# Side chains at a nanobody interface with an anti-sigma factor antagonist

The target was an anti-sigma factor antagonist from Erythrobacter, or possibly one domain of it.

Target sequence: MTGAELDWKTEERGSALIIAPSGRVDESTADNFKTNLIEHVKAAPANAVIDLAGIDYMSSRGLRALTLAQRAGQETDTTIVLARPNETMREILAISRYDMVFRVADTIEDAIGH

Starting nanobody: EVQLLESGGGEVQPGGSLRLSCAASGFTFSLHSLSWYRQAPGKQREWVSTINALGATFYAESVKGRFTISRDNAKNTLYLQMSSLRAEDTAVYYCAKEEKDVSLRYGGIEYYWGQGTLVTVKP

Predicted complex (target, then binder):
């Protein structure tokens, strides 16, 4: 357990919890990313919006953490939407085909819908 | 086909209570989160409360402590117990269930809605 941690912010917006990590998701931060993401997804009312605007990069372990968070959300019927990926993150999601598995939105408002 | 049918609305005095019901069909009720929304005249539809598939409850700040959401999985029915009602609670109340078509890549969350039930809190 090194001291490498991401910064985390959350905001409730209606039935959605906006979850905004900041930093790089690499080998040193991936466990922090996984653990916190799952905890926040479980705390979301009906939807979890993962705001990627502060994420510079995500390793394969980070992508796997998204999958584990999705599984955790299935127990409570919580839908995950990925929002505001930068160009690097958009390319990572496309290459990995995660943009075929998750809903991806350009803005928080689009992610929340209605 | 998903159907959501609200009932229990009516007129009530300030400080009064009402219990709304939503009869649900067309999906496996116990596996899904369900929500109440409301819309006052001239206002946007606003979230009121959600109960998730495991029974955890969540409330908008404006109703916390006054409203209680619950579900009866044996009867496929969602409830909203409203107490300490105020004039600003006057609205059409809607039962809502999320559409789960994962194949959609467009942005946000979409819902199935009931027809609504009117709650009027008299001045």
């Amino acid at each position: 357990m090194t001291g490498a941690e991401l910064d985390w912010k959350t905001e409730e917006r209606g039935s959605a919890l906006i979850i905004a990590p900041s930093g790089r998701v690499d080998e040193s931060t991936a466990d922090n990313f996984k653990t916190n993401l799952i905890e926040h997804v479980k705390a979301a009312p009906a939807n979890a919006v993962i705001d990627l605007a502060g994420i510079d990069y995500m390793s394969s372990r980070g992508l796997r953490a998204l999958t584990l968070a999705q599984r955790a959300g299935q127990e409570t019927d919580t839908t995950i939407v990925l929002a505001r990926p930068n160009e690097t993150m958009r390319e990572i999601l496309a290459i990995s085909r995660y943009d075929m598995v998750f809903r991806v939105a350009d803005t928080i408002e689009d992610a929340i819908g209605h | 086909e998903v159907q959501l049918l609200e009932s229990g609305g009516g007129e009530v005095q300030p400080g009064g209570s009402l219990r709304l019901s939503c009869a649900a069909s067309g999906f496996t009720f116990s596996l899904h989160s369900l929500s109440w929304y409301r819309q006052a005249p001239g206002k946007q539809r606003e979230w009121v409360s959600t109960i998730n598939a495991l029974g955890a409850t969540f409330y908008a700040e404006s109703v916390k402590g006054r409203f209680t959401i619950s579900r009866d999985n044996a009867k496929n029915t969602l409830y909203l117990q409203m107490s300490s009602l105020r004039a600003e609670d006057t609205a059409v109340y809607y039962c809502a269930k999320e559409e789960k078509d994962v194949s959609l890549r467009y942005g946000g969350i979409e819902y199935y809605w009931g027809q609504g039930t009117l709650v009027t809190v008299k001045p």

The site included target residues G14 and S15, the stretches K42 to N47 and E75 to T79, and a patch formed by M100 to A105 and D110 to H114. The nanobody met it with all three CDR loops and part of its framework. Numbering is sequential along each chain and follows no antibody scheme.

All structures and binding outcomes here were predictions, with no experimental measurements behind them. Every mutation was made in the nanobody, on the best design so far, called the template.

## 1. L31→N + D101→P

L31 in CDR1 grazed target D77, and D101 in CDR3 grazed target R103. Predicted binding was essentially unchanged, and the starting design remained the template. N31 stayed at the edge of the site, while P101 had no lasting contact, so both positions probably contributed little.

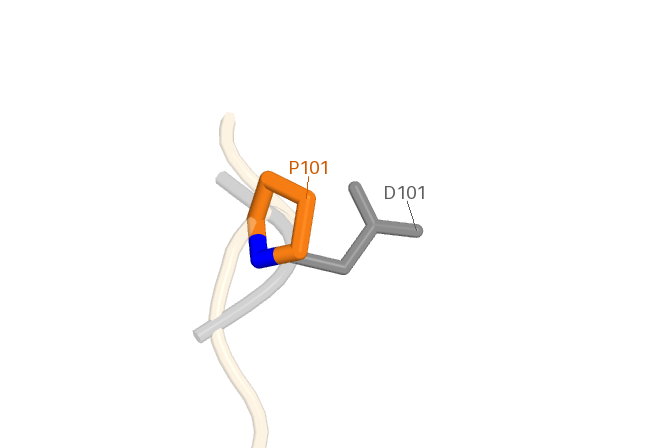
D101→P, with the old side chain gray and the new one orange; target residues, blue in close-ups, are too distant to appear. The close-ups each come from a single predicted structure, whose polar contacts are dashed; only those that persist from model to model count as bonds in the text.

## 2. L104→I

L104 in CDR3 lay just within reach of target R103. The mutant ranked about level with the template and was not kept. Isoleucine made the same marginal contact, suggesting that moving the side chain's branch point mattered little here.

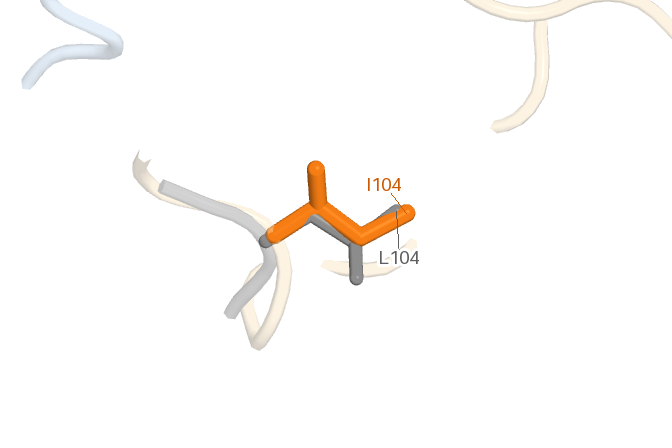
L104→I, with no target residue near enough to show.

## 3. N52→S

N52 in CDR2 rested against target T76. With serine, the design ranked worse, and the model could not place it reliably on the target. The shorter side chain may have supported the contact less well, but no dependable structure showed this.

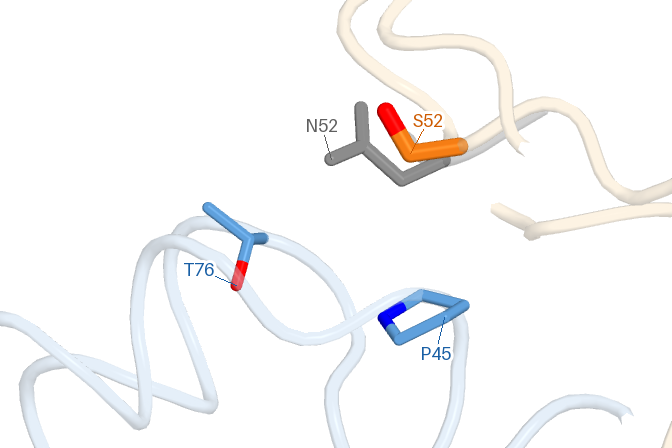
N52→S beside target P45 and T76.

## 4. G107→V

G107 in CDR3 only skimmed target V81, R103, V104, A105 and D110. Predicted binding improved, and this mutant became the template. Valine packed against target V104 and A105, probably covering nonpolar surface that glycine left open. Elsewhere, binder E98 gained a salt bridge to target R103, and binder V102 and L104 settled against target R103 and M100, respectively.

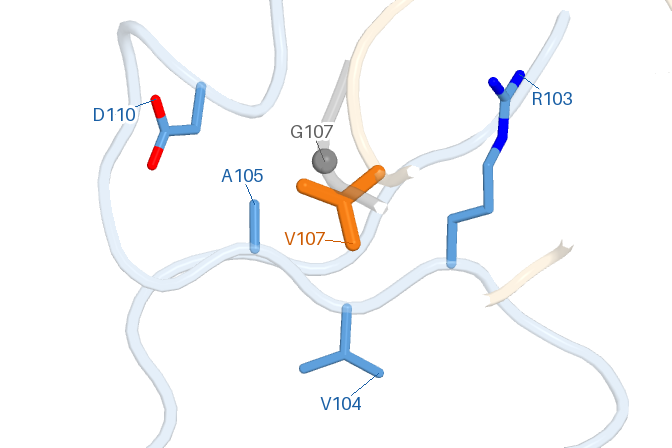
G107→V with target R103, V104, A105 and D110.

## 5. N52→D + I109→D

N52 contacted target T76, while I109 in CDR3 sat among target N47, V81 and I112. By the model, this mutant was far less likely to bind, and no trustworthy complex emerged. Burying a charge in the largely nonpolar surroundings of binder position 109 would be costly, though either mutation could have contributed.

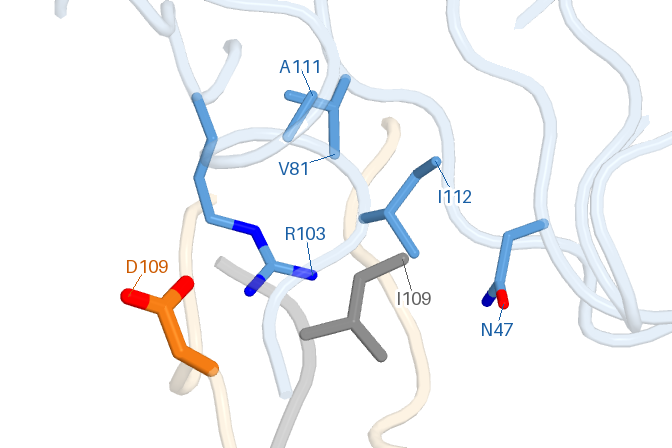
I109→D, overlaid on the template's pose, with target N47, V81, R103, A111 and I112.

## 6. E98→G + G108→R

In CDR3, E98 hydrogen-bonded to target N47 and T79 and paired with target R103, to which the backbone of binder G108 also bonded. The mutant scored far below the template, and its placement was uncertain. Glycine could not supply the glutamate's bonds, and arginine may have been crowded or repelled by target R103, but these effects were not separated.

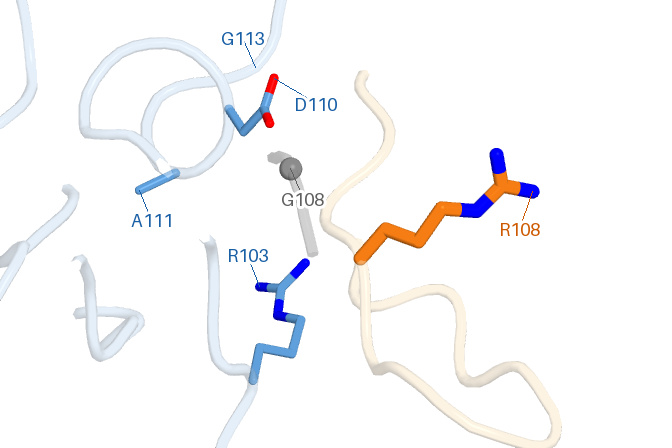
G108→R, overlaid on the template's pose, with target R103, D110, A111 and G113.

## 7. E98→Y + K100→N

E98 engaged target N47, T79 and R103, while K100 formed a salt bridge with target D77 and a hydrogen bond with target T79. Predicted binding was greatly reduced. The model found no convincing arrangement, plausibly because the pair removed both charged side chains from this polar network.

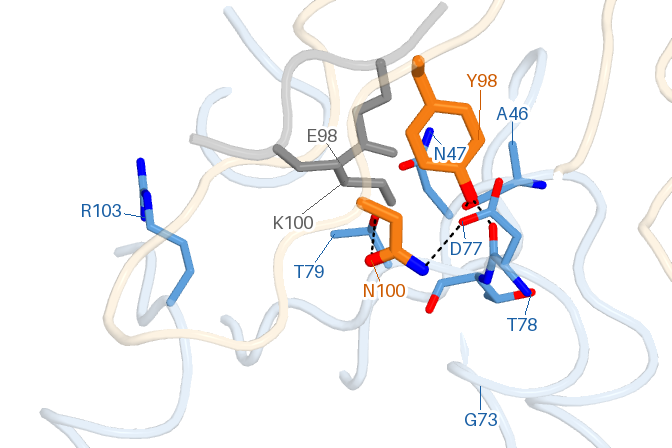
E98→Y + K100→N near target N47, D77, T79 and R103.

## 8. L104→I + V107→A

L104 lay against target M100, and V107 against target V104 and A105. The pair ranked better and was carried forward. I104 now spread across target V101, F102 and R103, while A107 retained the contact with target A105. Since L104→I had made no clear difference earlier, the smaller residue at 107 may have helped the loop seat the isoleucine, although V107→A was not tested alone.

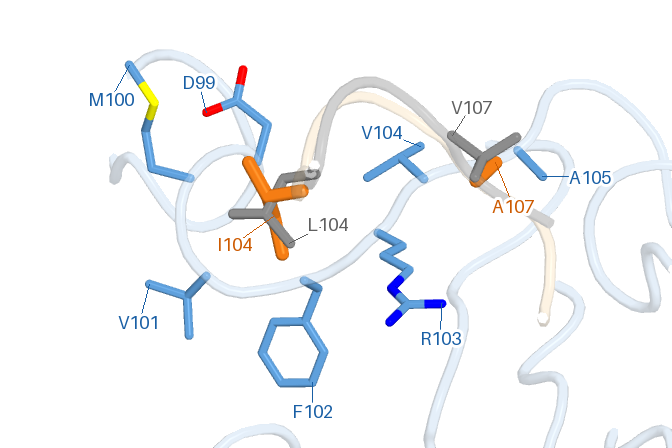
L104→I + V107→A along target D99 to A105.

## 9. L31→S + H32→S

Both CDR1 residues made only glancing contact with target D77. The mutant scored above the template and replaced it. The serines were just as peripheral, but binder S33 now packed against target D77, and binder E98 regained a salt bridge to target R103 that had lapsed in the previous step. Smaller side chains perhaps let CDR1 fit more closely; neither could be credited individually.

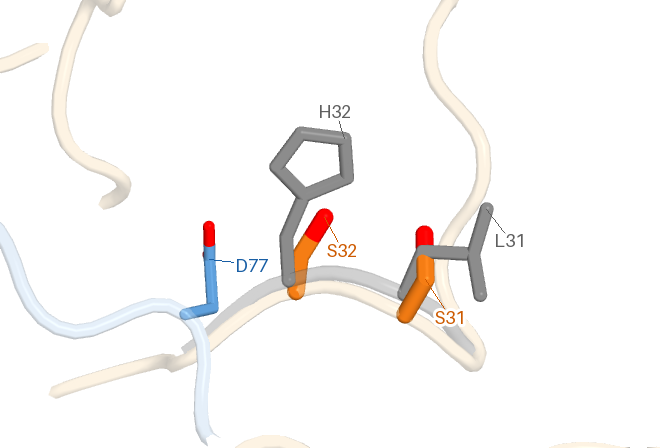
L31→S + H32→S beside target D77.

## 10. T50→Y

T50 in CDR2 fitted against target P45 and A46. Tyrosine ranked far worse. It kept both contacts and added a hydrogen bond to the backbone of target P45, but binder A53 lost its backbone bond and packing with target T76, and binder W47 lost target P45. The large ring probably displaced its neighbours, costing more than the new bond supplied.

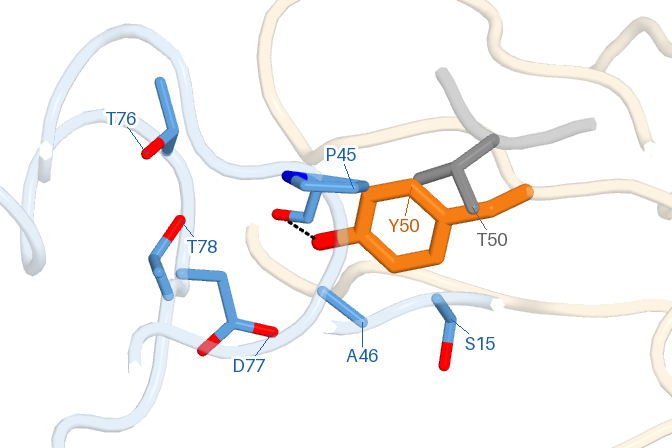
T50→Y among target S15, P45, A46 and T76 to T78.

## 11. G108→W

The backbone of G108 hydrogen-bonded to target R103 and D110. Predicted binding was reduced. Tryptophan made neither bond and merely brushed the surface, while binder I109 lost contact with target I112. This part of the loop seemed to need glycine's small size or backbone freedom.

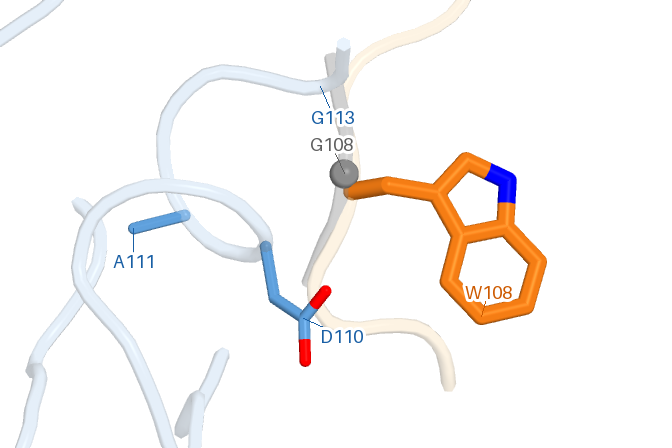
G108→W near target D110, A111 and G113.

## 12. S32→K + I104→R

S32 lay at the fringe of target D77, and I104 covered target M100 to R103. The ranking was about unchanged, so the template stayed. K32 formed no salt bridge, and R104 only skimmed target D99 to V101. The contacts did not explain why the lost packing cost so little.

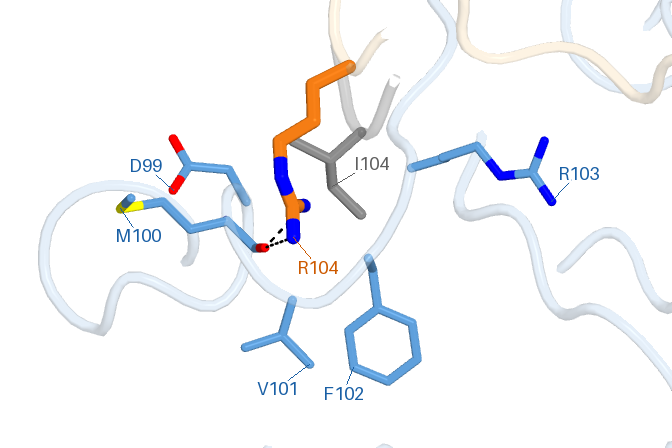
I104→R beside target D99 to R103.

## 13. E99→N

E99 in CDR3 had no persistent contact with the target. The model rated the mutant more likely to bind, and it became the template. N99 made no lasting contact either, but the backbone of binder Y106 gained a hydrogen bond to target R103 as binder E98 lost its salt bridge there. The benefit was presumably indirect, through the loop's shape or charge.

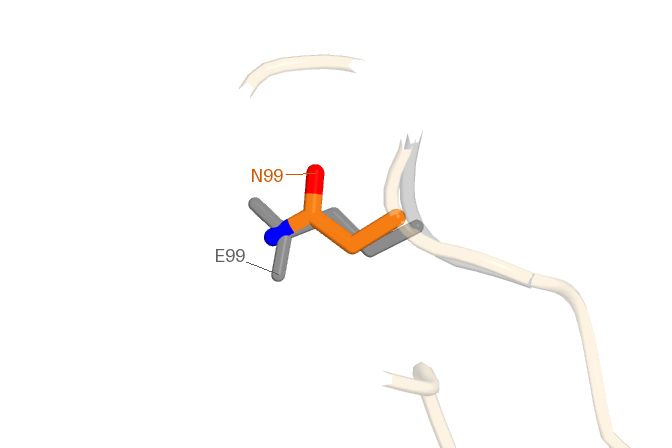
E99→N, with no target residue close enough to draw.

## 14. F58→H + I104→P

F58 in CDR2 covered target A43, A44 and P45, and I104 lay along target M100 to R103. This mutant scored below the template. H58 bonded to the backbone of target A43 but packed only against P45. P104 made no stable contact, and binder Y106 lost its bond to target R103. Reduced nonpolar coverage, a loop constrained by proline, or both could have been responsible.

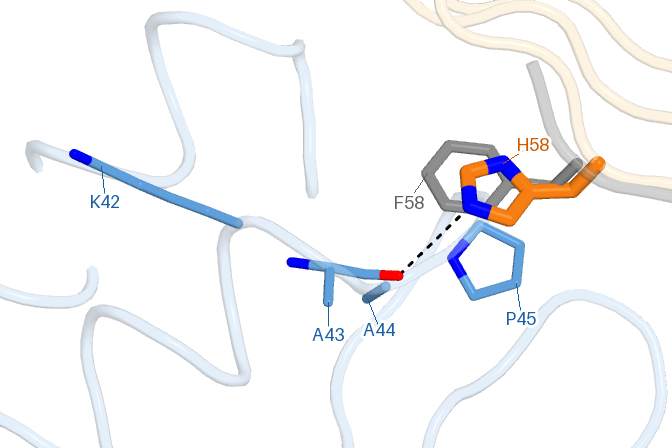
F58→H beside target K42 to P45.

## 15. A107→G

The methyl group of A107 gave it a small side chain, and the residue packed against target A105. Returning to glycine reduced predicted binding. That contact disappeared, binder I104 lost target V101 and F102, and binder Y106 lost its bond to target R103. Together with mutant 4, this suggested that a small nonpolar side chain at 107 helped seat the surrounding loop.

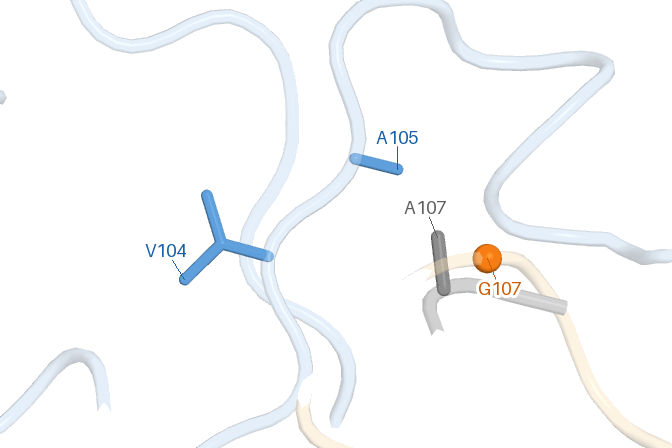
A107→G beside target V104 and A105.

## 16. E98→P + I104→R

E98 hydrogen-bonded to target N47 and T79, and I104 contacted target M100 to R103. The pair ranked far worse. P98 made neither bond, and binder K100 also lost its bond to target T79. R104 lay against target D99 and M100, bonding to the backbone of the former. Because arginine had been tolerated at 104 in mutant 12, the proline was the likelier cause.

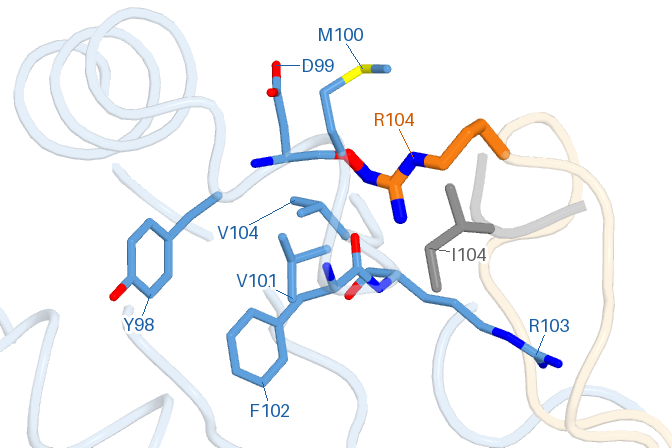
I104→R with target Y98 to V104.

## 17. N52→Q + F58→N

N52 touched target T76, and F58 spanned target A43 to P45. Predicted binding was sharply reduced. Q52 kept its contact and bonded to the backbone of target A44, but binder A53 and L54 lost their hold on target T76. N58 packed only against target P45. The longer amide may have shifted CDR2 while the missing ring left surface uncovered.

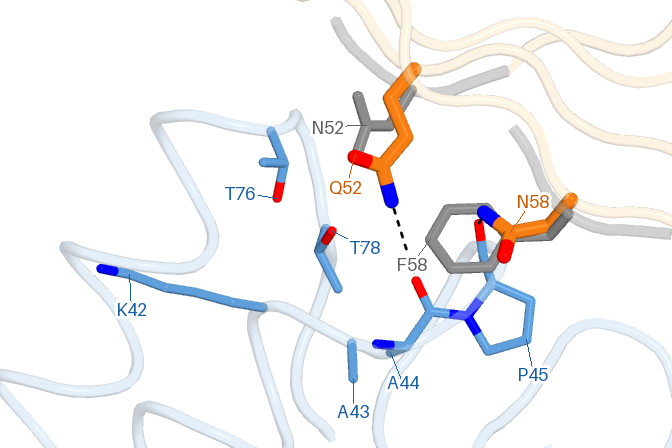
N52→Q + F58→N with target K42 to P45, T76 and T78.

## What the predictions favored

The best design was mutant 13, which ranked far above the start and had a confidently predicted interface. It carried L31→S + H32→S + E99→N + L104→I + G107→A.

Final nanobody: EVQLLESGGGEVQPGGSLRLSCAASGFTFSSSSLSWYRQAPGKQREWVSTINALGATFYAESVKGRFTISRDNAKNTLYLQMSSLRAEDTAVYYCAKENKDVSIRYAGIEYYWGQGTLVTVKP

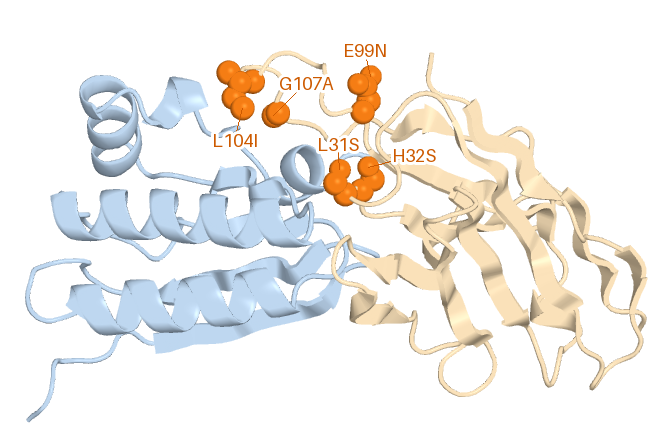
The final complex, with the target pale blue, the binder pale orange and side chains that differ from the start as orange spheres.

The predictions favored a polar centre, with binder E98 bonding to target N47 and T79 and binder K100 pairing with target D77. Every mutant that replaced E98 ranked far worse, although each carried a second mutation. Its salt bridge to target R103 appeared dispensable. Binder Y37, W47 and Y111 also met the target around S15, but were never varied.

In CDR2, the preferred set was a compact T50, asparagine at 52 and an aromatic F58 over target A43 to P45, with binder A53 bonded to the backbone of target T76. In CDR3, the model favored a small nonpolar residue at 107, glycine at 108 and, on less direct evidence, a hydrophobic I109. Isoleucine packed well at binder position 104 but did not appear essential. At the binder's margins, the serine pair at 31 and 32 and a neutral N99 were preferred.

The changes to avoid, by these predictions, were bulk at binder positions 50 or 108, glycine at 107, replacement of N52 or E98, and probably charge at 109. A new hydrogen bond did not compensate when existing packing and backbone contacts were lost with it.